# Tuning a minibinder against a fungal xylanase

The starting design was an 80-residue minibinder modelled against endo-1,4-beta-xylanase A from Schizophyllum commune. All structures and outcomes here were computed, not measured.

Target sequence: SGTPSSTGTDGGYYYSWWTDGAGDATYQNNGGGSYTLTWSGNNGNLVGGKGWNPGAASRSISYSGTYQPNGNSYLSVYGWTRSSLIEYYIVESYGSYDPSSAASHKGSVTCNGATYDILSTWRYNAPSIDGTQTFEQFWSVRNPKKAPGGSISGTVDVQCHFDAWKGLGMNLGSEHNYQIVATEGYQSSGTATITVT

Starting design: MVKLISAKGKEVEVPEEFAKQVPVDIPSYVEVDGKVFVLRKREDGSLAVKLLPIPPAQRPGELPPEIAELFKELYELDQQ

Computed backbone of the complex, before any changes:
Amino acid sequence: SGTPSSTGTDGGYYYSWWTDGAGDATYQNNGGGSYTLTWSGNNGNLVGGKGWNPGAASRSISYSGTYQPNGNSYLSVYGWTRSSLIEYYIVESYGSYDPSSAASHKGSVTCNGATYDILSTWRYNAPSIDGTQTFEQFWSVRNPKKAPGGSISGTVDVQCHFDAWKGLGMNLGSEHNYQIVATEGYQSSGTATITVT
Amino acid sequence: MVKLISAKGKEVEVPEEFAKQVPVDIPSYVEVDGKVFVLRKREDGSLAVKLLPIPPAQRPGELPPEIAELFKELYELDQQ
Repeated sequence: SGTPSSTGTDGGYYYSWWTDGAGDATYQNNGGGSYTLTWSGNNGNLVGGKGWNPGAASRSISYSGTYQPNGNSYLSVYGWTRSSLIEYYIVESYGSYDPSSAASHKGSVTCNGATYDILSTWRYNAPSIDGTQTFEQFWSVRNPKKAPGGSISGTVDVQCHFDAWKGLGMNLGSEHNYQIVATEGYQSSGTATITVT
Repeated sequence: MVKLISAKGKEVEVPEEFAKQVPVDIPSYVEVDGKVFVLRKREDGSLAVKLLPIPPAQRPGELPPEIAELFKELYELDQQ
């Protein structure tokens, strides 16, 4: 139940809203770079946000708003490349699950005055911008995370992360797809209103 | 056939064609019966699996049914 998956442009920004359909979620574009996502229903996975398509190898992304997850959630600069197919996350905040806990860290980087743990994970037979595929994920996870449960803001220099990943042998594909400030949930509830610039 | 090994050292065997798809030292998440596991390939080519008590905020990919059954068997061995 809720808002069907879609992509498009609102207020001059690209948006992507994706849901597996198993939970309840309302995604609303608010004009400009703003969106509101409210979700519940413990079995659903959903990801929504605003930014750019194509993304850029060099971009300073700012966001502000409120982020109130209850359970499993990420707030991230989130994107994809092709040639090769890579899903990437620069995680600014999260709920109950620390995404850096699942794997050996490949390294760390300091970007925008904060330290991020760097790791990779692999997705088997999972949803992607090219349908069901097997592909690698790249992560920078802010340590400490920005506090959820209220007002949140930040600036992310994507080149800082991408250069660090490259230095660790984690090579993005040559073709950027979308690059958004996204709220993601899985088996959780919450609400977020985020403005991207 | 390749060994799939639990955190407690229990083992089942999985088809080699499945194991070939798993990269060395890069973990993956998989779901069986609502439980999420971390899967990784060891340097010797065997597969290691560990249950995650708190799932990641991203739905894991689906395993082929015959592979999912082997994960179920391994999990049940671990519960003994």

The binder sat on the target in two main patches. In one, Val22, Pro23 and Ile26 through Ser28 gathered around target Trp122, while binder Phe18 touched target Tyr124. In the other, a loop from Ile54 to Pro64 ran past target Tyr97, Asn72, Tyr74 and Tyr186 before also reaching Tyr124.

Each candidate made one mutation in the parent, the best binder so far.

## Candidate 1: Pro60Ala

Pro60, in the long loop, rested against target Tyr186. Pro60Ala probably impaired binding, according to the prediction, and was dropped. No reliable pose emerged, but alanine may have offered less surface to the aromatic ring and left the backbone looser.

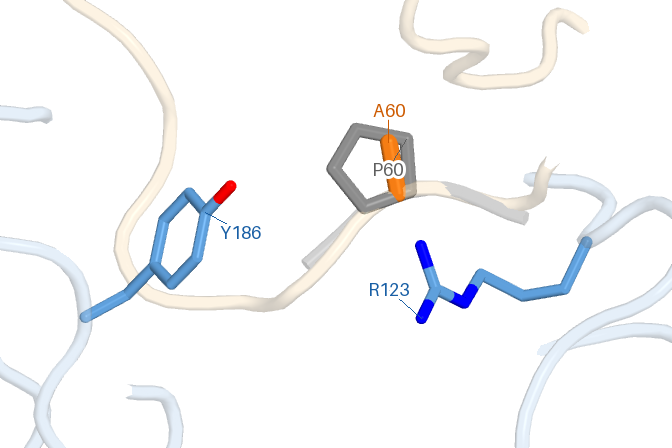
Pro60Ala, with the old side chain gray, the new one orange, and target Arg123 and Tyr186 blue. These views use one predicted model apiece and draw its polar contacts as dashes; the description keeps to bonds found in a majority of the models.

## Candidate 2: Pro56Lys

Pro56 touched target Tyr97, and its backbone hydrogen-bonded to target Asn72. Per the run, Pro56Lys appeared to compromise predicted binding severely, so the parent stayed. The pose was uncertain, though a flexible, charged chain is plausibly a poor substitute for a compact ring beside tyrosine.

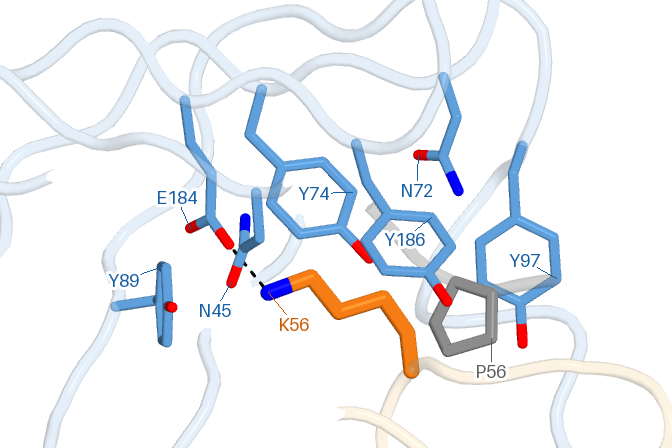
Pro56Lys among target residues including Asn72, Tyr74 and Tyr97.

## Candidate 3: Gln58Tyr

Gln58 reached from the loop to hydrogen-bond with target Glu87, Tyr89 and Gln137, and leaned on Arg123. With Gln58Tyr in place, the binder appeared to match the parent in predicted binding, and the parent was retained. Tyrosine kept only the Gln137 hydrogen bond but lay against target Tyr74, Arg123, Gln137 and Trp139. Added packing may have offset the lost bonds.

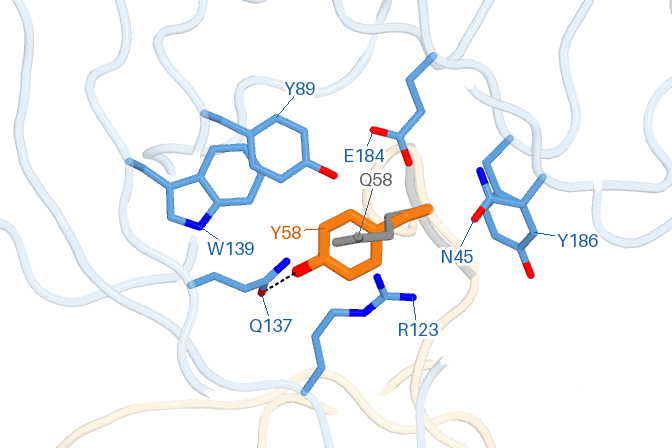
Gln58Tyr with target Tyr89, Arg123, Gln137 and Trp139 among its neighbors.

## Candidate 4: Pro55Leu

Pro55 met the target through a backbone hydrogen bond to Asn72. From what the model said, Pro55Leu likely diminished binding, and it was discarded. There was no dependable pose to inspect, but proline's restricted backbone may have helped aim that bond.

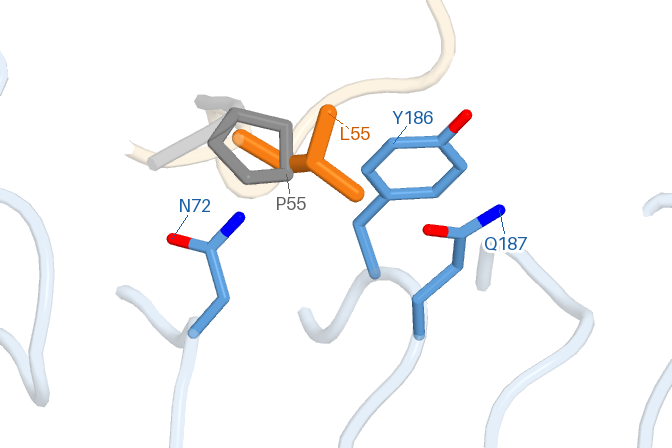
Pro55Leu near target Asn72, Tyr186 and Gln187.

## Candidate 5: Ala57Gln

The loop's Ala57 nestled against target Asn72, Ser73 and Tyr74, with a backbone hydrogen bond to Tyr74. Per the model, binding after Ala57Gln moved sharply downward relative to the parent, which stayed. The binder could not be placed with confidence. Perhaps a space suited to a methyl group could not take glutamine.

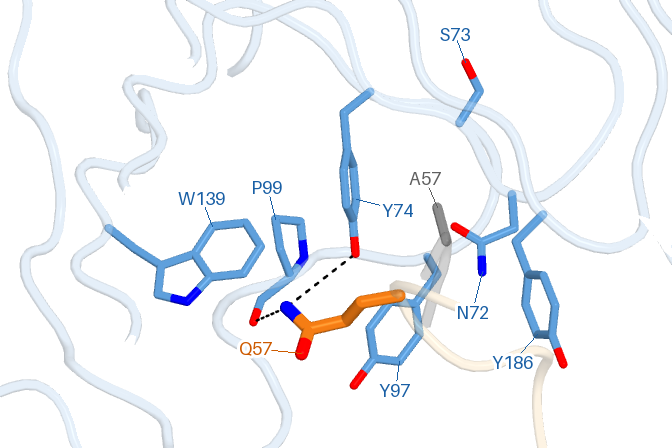
Ala57Gln among target residues including Asn72, Ser73 and Tyr74.

## Candidate 6: Pro60Ser

This mutation put a small polar residue where Pro60 met target Tyr186. The predicted outcome of Pro60Ser was a greatly destabilized complex, and it was rejected. With no trustworthy pose, the reason is a guess: like alanine, serine lacks proline's ring, and its hydroxyl may suit an aromatic neighbor even less.

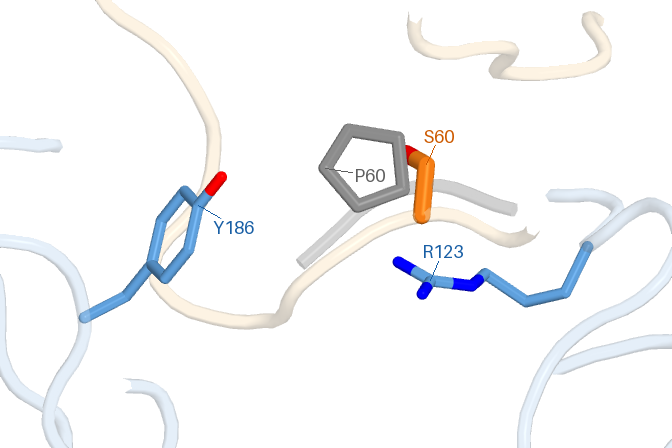
Pro60Ser beside target Arg123 and Tyr186.

## Candidate 7: Pro55Glu

Here an acid replaced Pro55, whose backbone bonded to target Asn72. Pro55Glu probably impaired binding in the model and was set aside. Its pose was unresolved. Since greasy and charged replacements both fell short, lost rigidity seemed a likelier cause than charge.

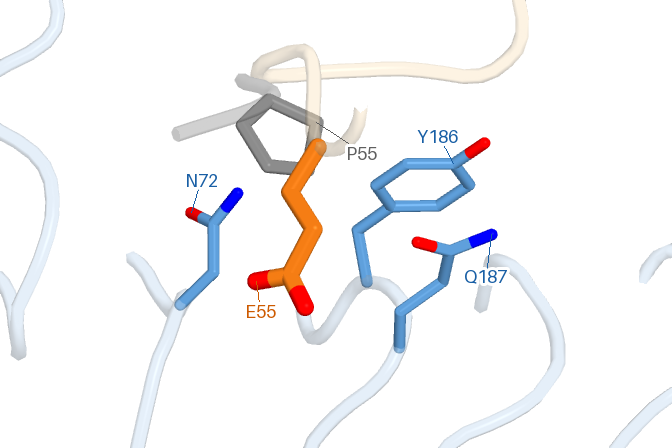
Pro55Glu near target Asn72, Tyr186 and Gln187.

## Candidate 8: Gly61Pro

Gly61, further along the loop, only grazed the target from Arg123 to Ala126. Per the run, Gly61Pro appeared to boost predicted binding greatly, and this candidate became the parent.

Proline settled against target Tyr124. Binder Tyr29 and Leu52 gained packing against target Tyr97, as did binder Ile54 against target Ser96. Meanwhile, binder Glu62 lost its backbone bond to target Asn125, and binder Leu63 left Tyr124. The ring may have helped both by adding nonpolar surface and by stiffening the loop.

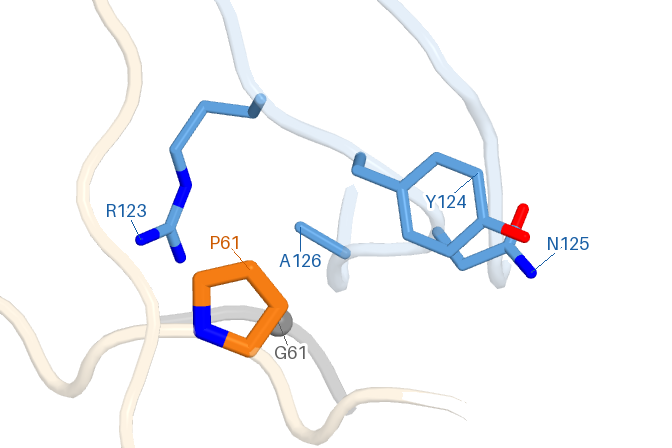
Gly61Pro alongside target Arg123, Tyr124, Asn125 and Ala126.

## Candidate 9: Gln58Lys

In the new parent, Gln58 hydrogen-bonded to target Glu87 and Gln137 and touched Arg123 and Glu184. With Gln58Lys in place, the binder appeared to underperform the parent in predicted binding and was dropped. Lysine formed salt bridges with both glutamates but lost the Gln137 bond. Binder Leu63 regained target Tyr124, while binder Ile54 left target Ser96. The salt bridges may not have repaid the cost of stripping water from the charges.

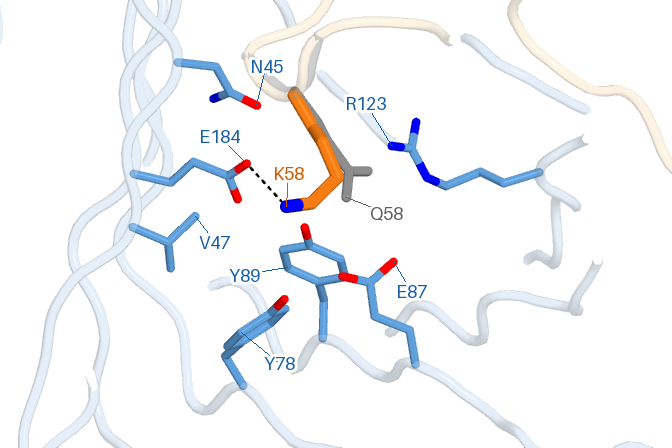
Gln58Lys among target residues including Glu87, Arg123 and Glu184.

## Candidate 10: Ala57Asn

Ala57 still lay against target Asn72, Ser73 and Tyr74, its backbone now bonded to both Asn45 and Tyr74. From what the model said, Ala57Asn likely diminished binding by a wide margin, and the parent stood. No convincing pose emerged, but even this shorter amide may have been too bulky.

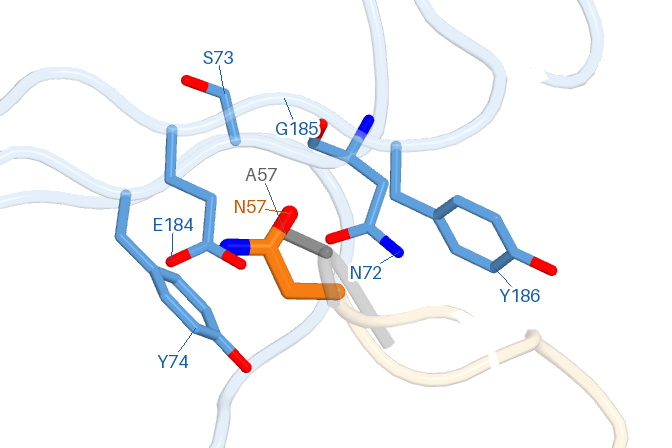
Ala57Asn with surrounding target residues, including Asn72, Tyr74 and Glu184.

## Candidate 11: Ala57Pro

Next, proline replaced the same alanine beside target Asn72, Ser73 and Tyr74. Per the model, binding after Ala57Pro fell far below that of the parent, which was kept.

Proline touched target Asn72, Tyr74 and Glu184 and held the Asn45 bond, but lost the bond to Tyr74. Binder Tyr29 also parted from target Tyr97, and binder Glu31 lost a hydrogen bond to target Tyr186. Proline lacks a backbone NH, which together with its bulk may have upset the fit.

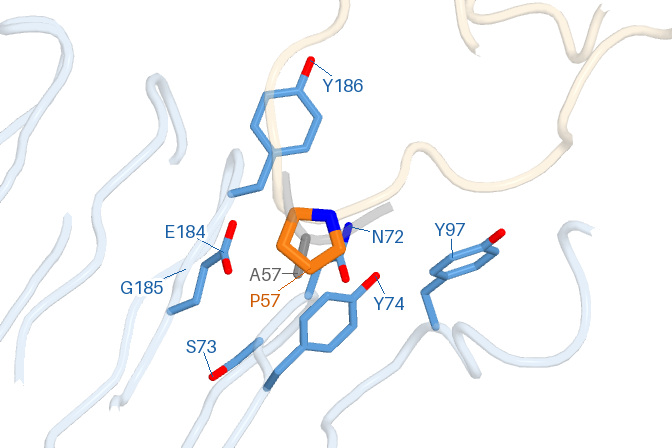
Ala57Pro among target residues including Asn72, Tyr74 and Glu184.

## Candidate 12: Val22Phe

Val22, in a loop just after the binder's first helix, touched target Trp122. The predicted outcome of Val22Phe was a much more stable complex, and this candidate, also carrying Pro61, became the parent.

Phenylalanine reached both target Trp122 and Tyr124. Binder Gln21 gained a backbone hydrogen bond to Trp122, and binder Leu63 returned to Tyr124. The larger ring probably bridged an aromatic surface that valine only partly covered.

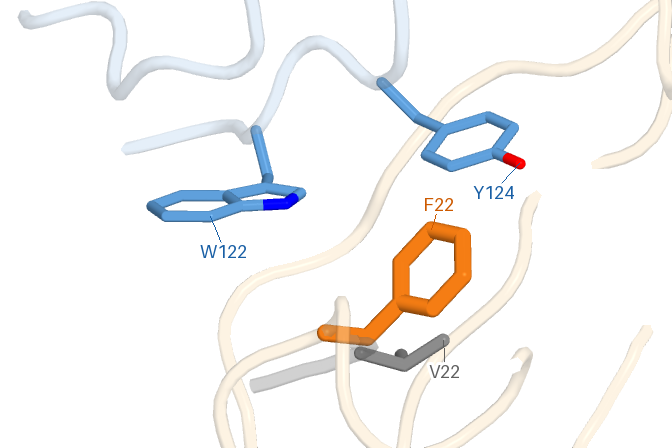
Val22Phe beside target Trp122 and Tyr124.

## Candidate 13: Arg59Lys

Arg59, in the long loop, made a salt bridge with target Asp20 and hydrogen-bonded to the backbone of target Asn43. Arg59Lys probably made no difference to predicted binding and was not adopted. Lysine lost both interactions but preserved arginine's backbone bonds to target Asn45 and Arg123, and its packing against Asn45 and Tyr186. Those shared contacts may have mattered more than the charged tip.

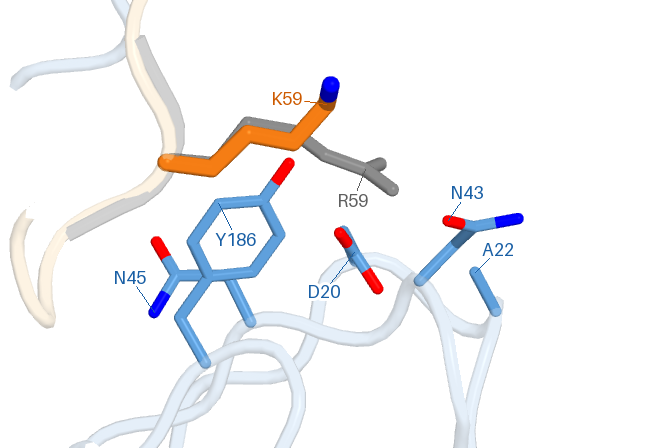
Arg59Lys with target Asp20, Ala22, Asn43, Asn45 and Tyr186.

## Candidate 14: Ala57Pro

Proline was tried again in the Phe22 parent, where Ala57 still bonded to target Asn45 and Tyr74. Per the run, Ala57Pro appeared to compromise predicted binding badly and was discarded. This time proline kept the Tyr74 bond, lost the Asn45 bond and traded alanine's packing for target Pro99. Binder Tyr29 and Glu31 lost the same contacts as before, suggesting that a poor fit here disturbed the wider interface.

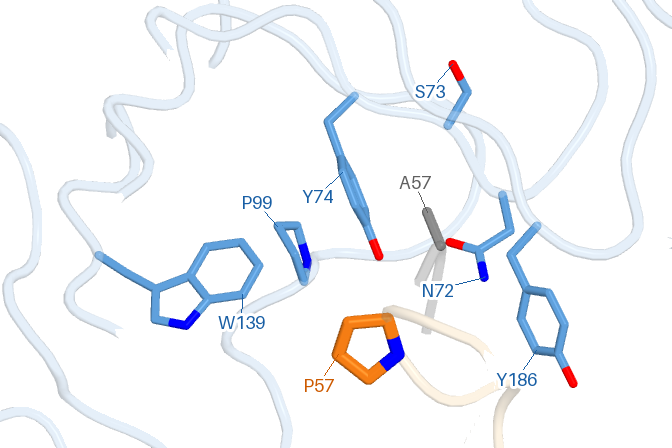
Ala57Pro among target residues including Tyr74, Pro99 and Trp139.

## Candidate 15: Pro61Gly

Pro61 now rested on target Tyr124 and Ala126, and this mutation restored the original glycine. With Pro61Gly in place, the binder appeared to match the parent in modelled binding, so Pro61 stayed. Glycine merely brushed the target, but binder Glu62 recovered backbone bonding to target Asn125. The contacts did not fully explain why proline mattered less now, though Phe22 may have made its Tyr124 packing redundant.

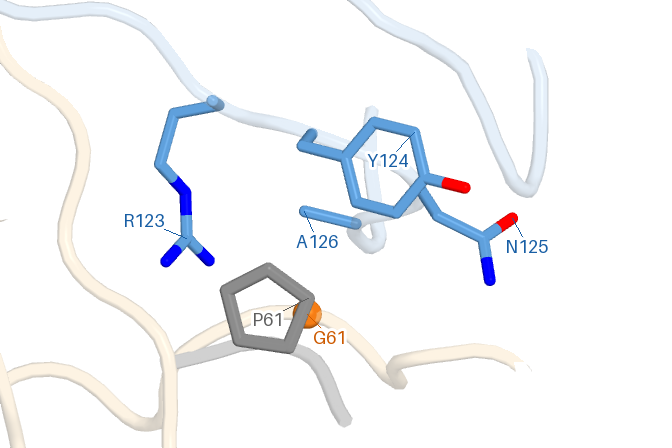
Pro61Gly alongside target Arg123, Tyr124, Asn125 and Ala126.

## Candidate 16: Glu62Lys

The loop residue Glu62 had no lasting target contact in this parent. From what the model said, Glu62Lys likely had no effect on binding, and the parent remained. Lysine found no steady partner either, which may be why reversing the charge was tolerated.

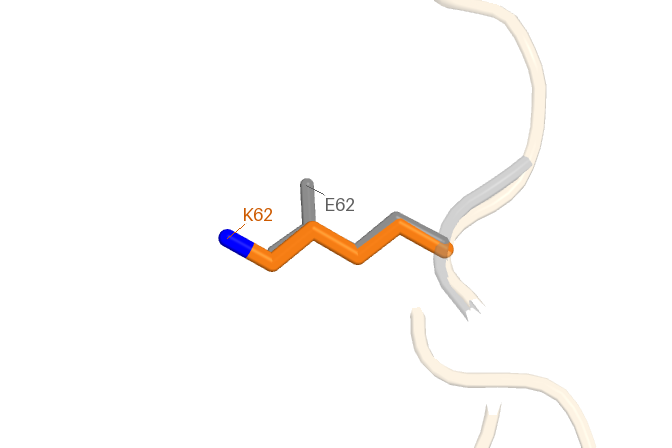
Glu62Lys, with no target residue near enough to draw.

## The final design

The best design combined Gly61Pro and Val22Phe and was predicted to bind far better than the start, with a confidently modelled interface.

Final sequence: MVKLISAKGKEVEVPEEFAKQFPVDIPSYVEVDGKVFVLRKREDGSLAVKLLPIPPAQRPPELPPEIAELFKELYELDQQ

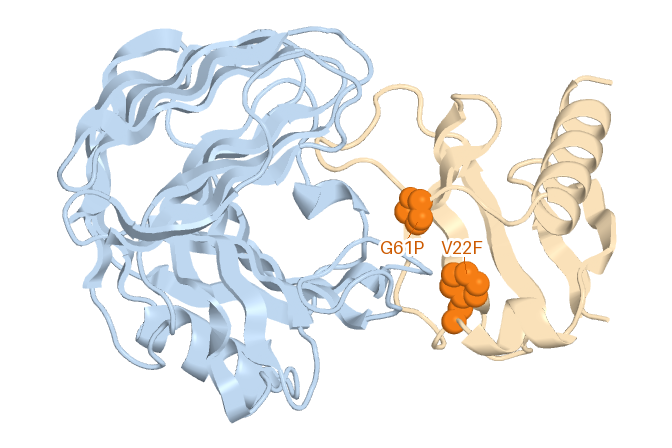
The final complex, with the target pale blue, the binder pale orange, and binder Phe22 and Pro61 as orange spheres.

## What this target wants

The predictions favor covering target Trp122 and Tyr124 with nonpolar surface, especially an aromatic ring at binder position 22. Proline at 61 helped greatly alongside Val22, but glycine did about as well once Phe22 was present.

In the binder's long loop, they favor prolines at 55, 56 and 60 and a small alanine at 57, tucked against target Asn72, Ser73 and Tyr74. Position 58 suited a neutral hydrogen-bonding residue, either glutamine or tyrosine. Position 59 accepted arginine or lysine, and 62 tolerated either charge.

They argue against replacing those three prolines, enlarging Ala57, or putting lysine at 58, where even new salt bridges came with weaker predicted binding.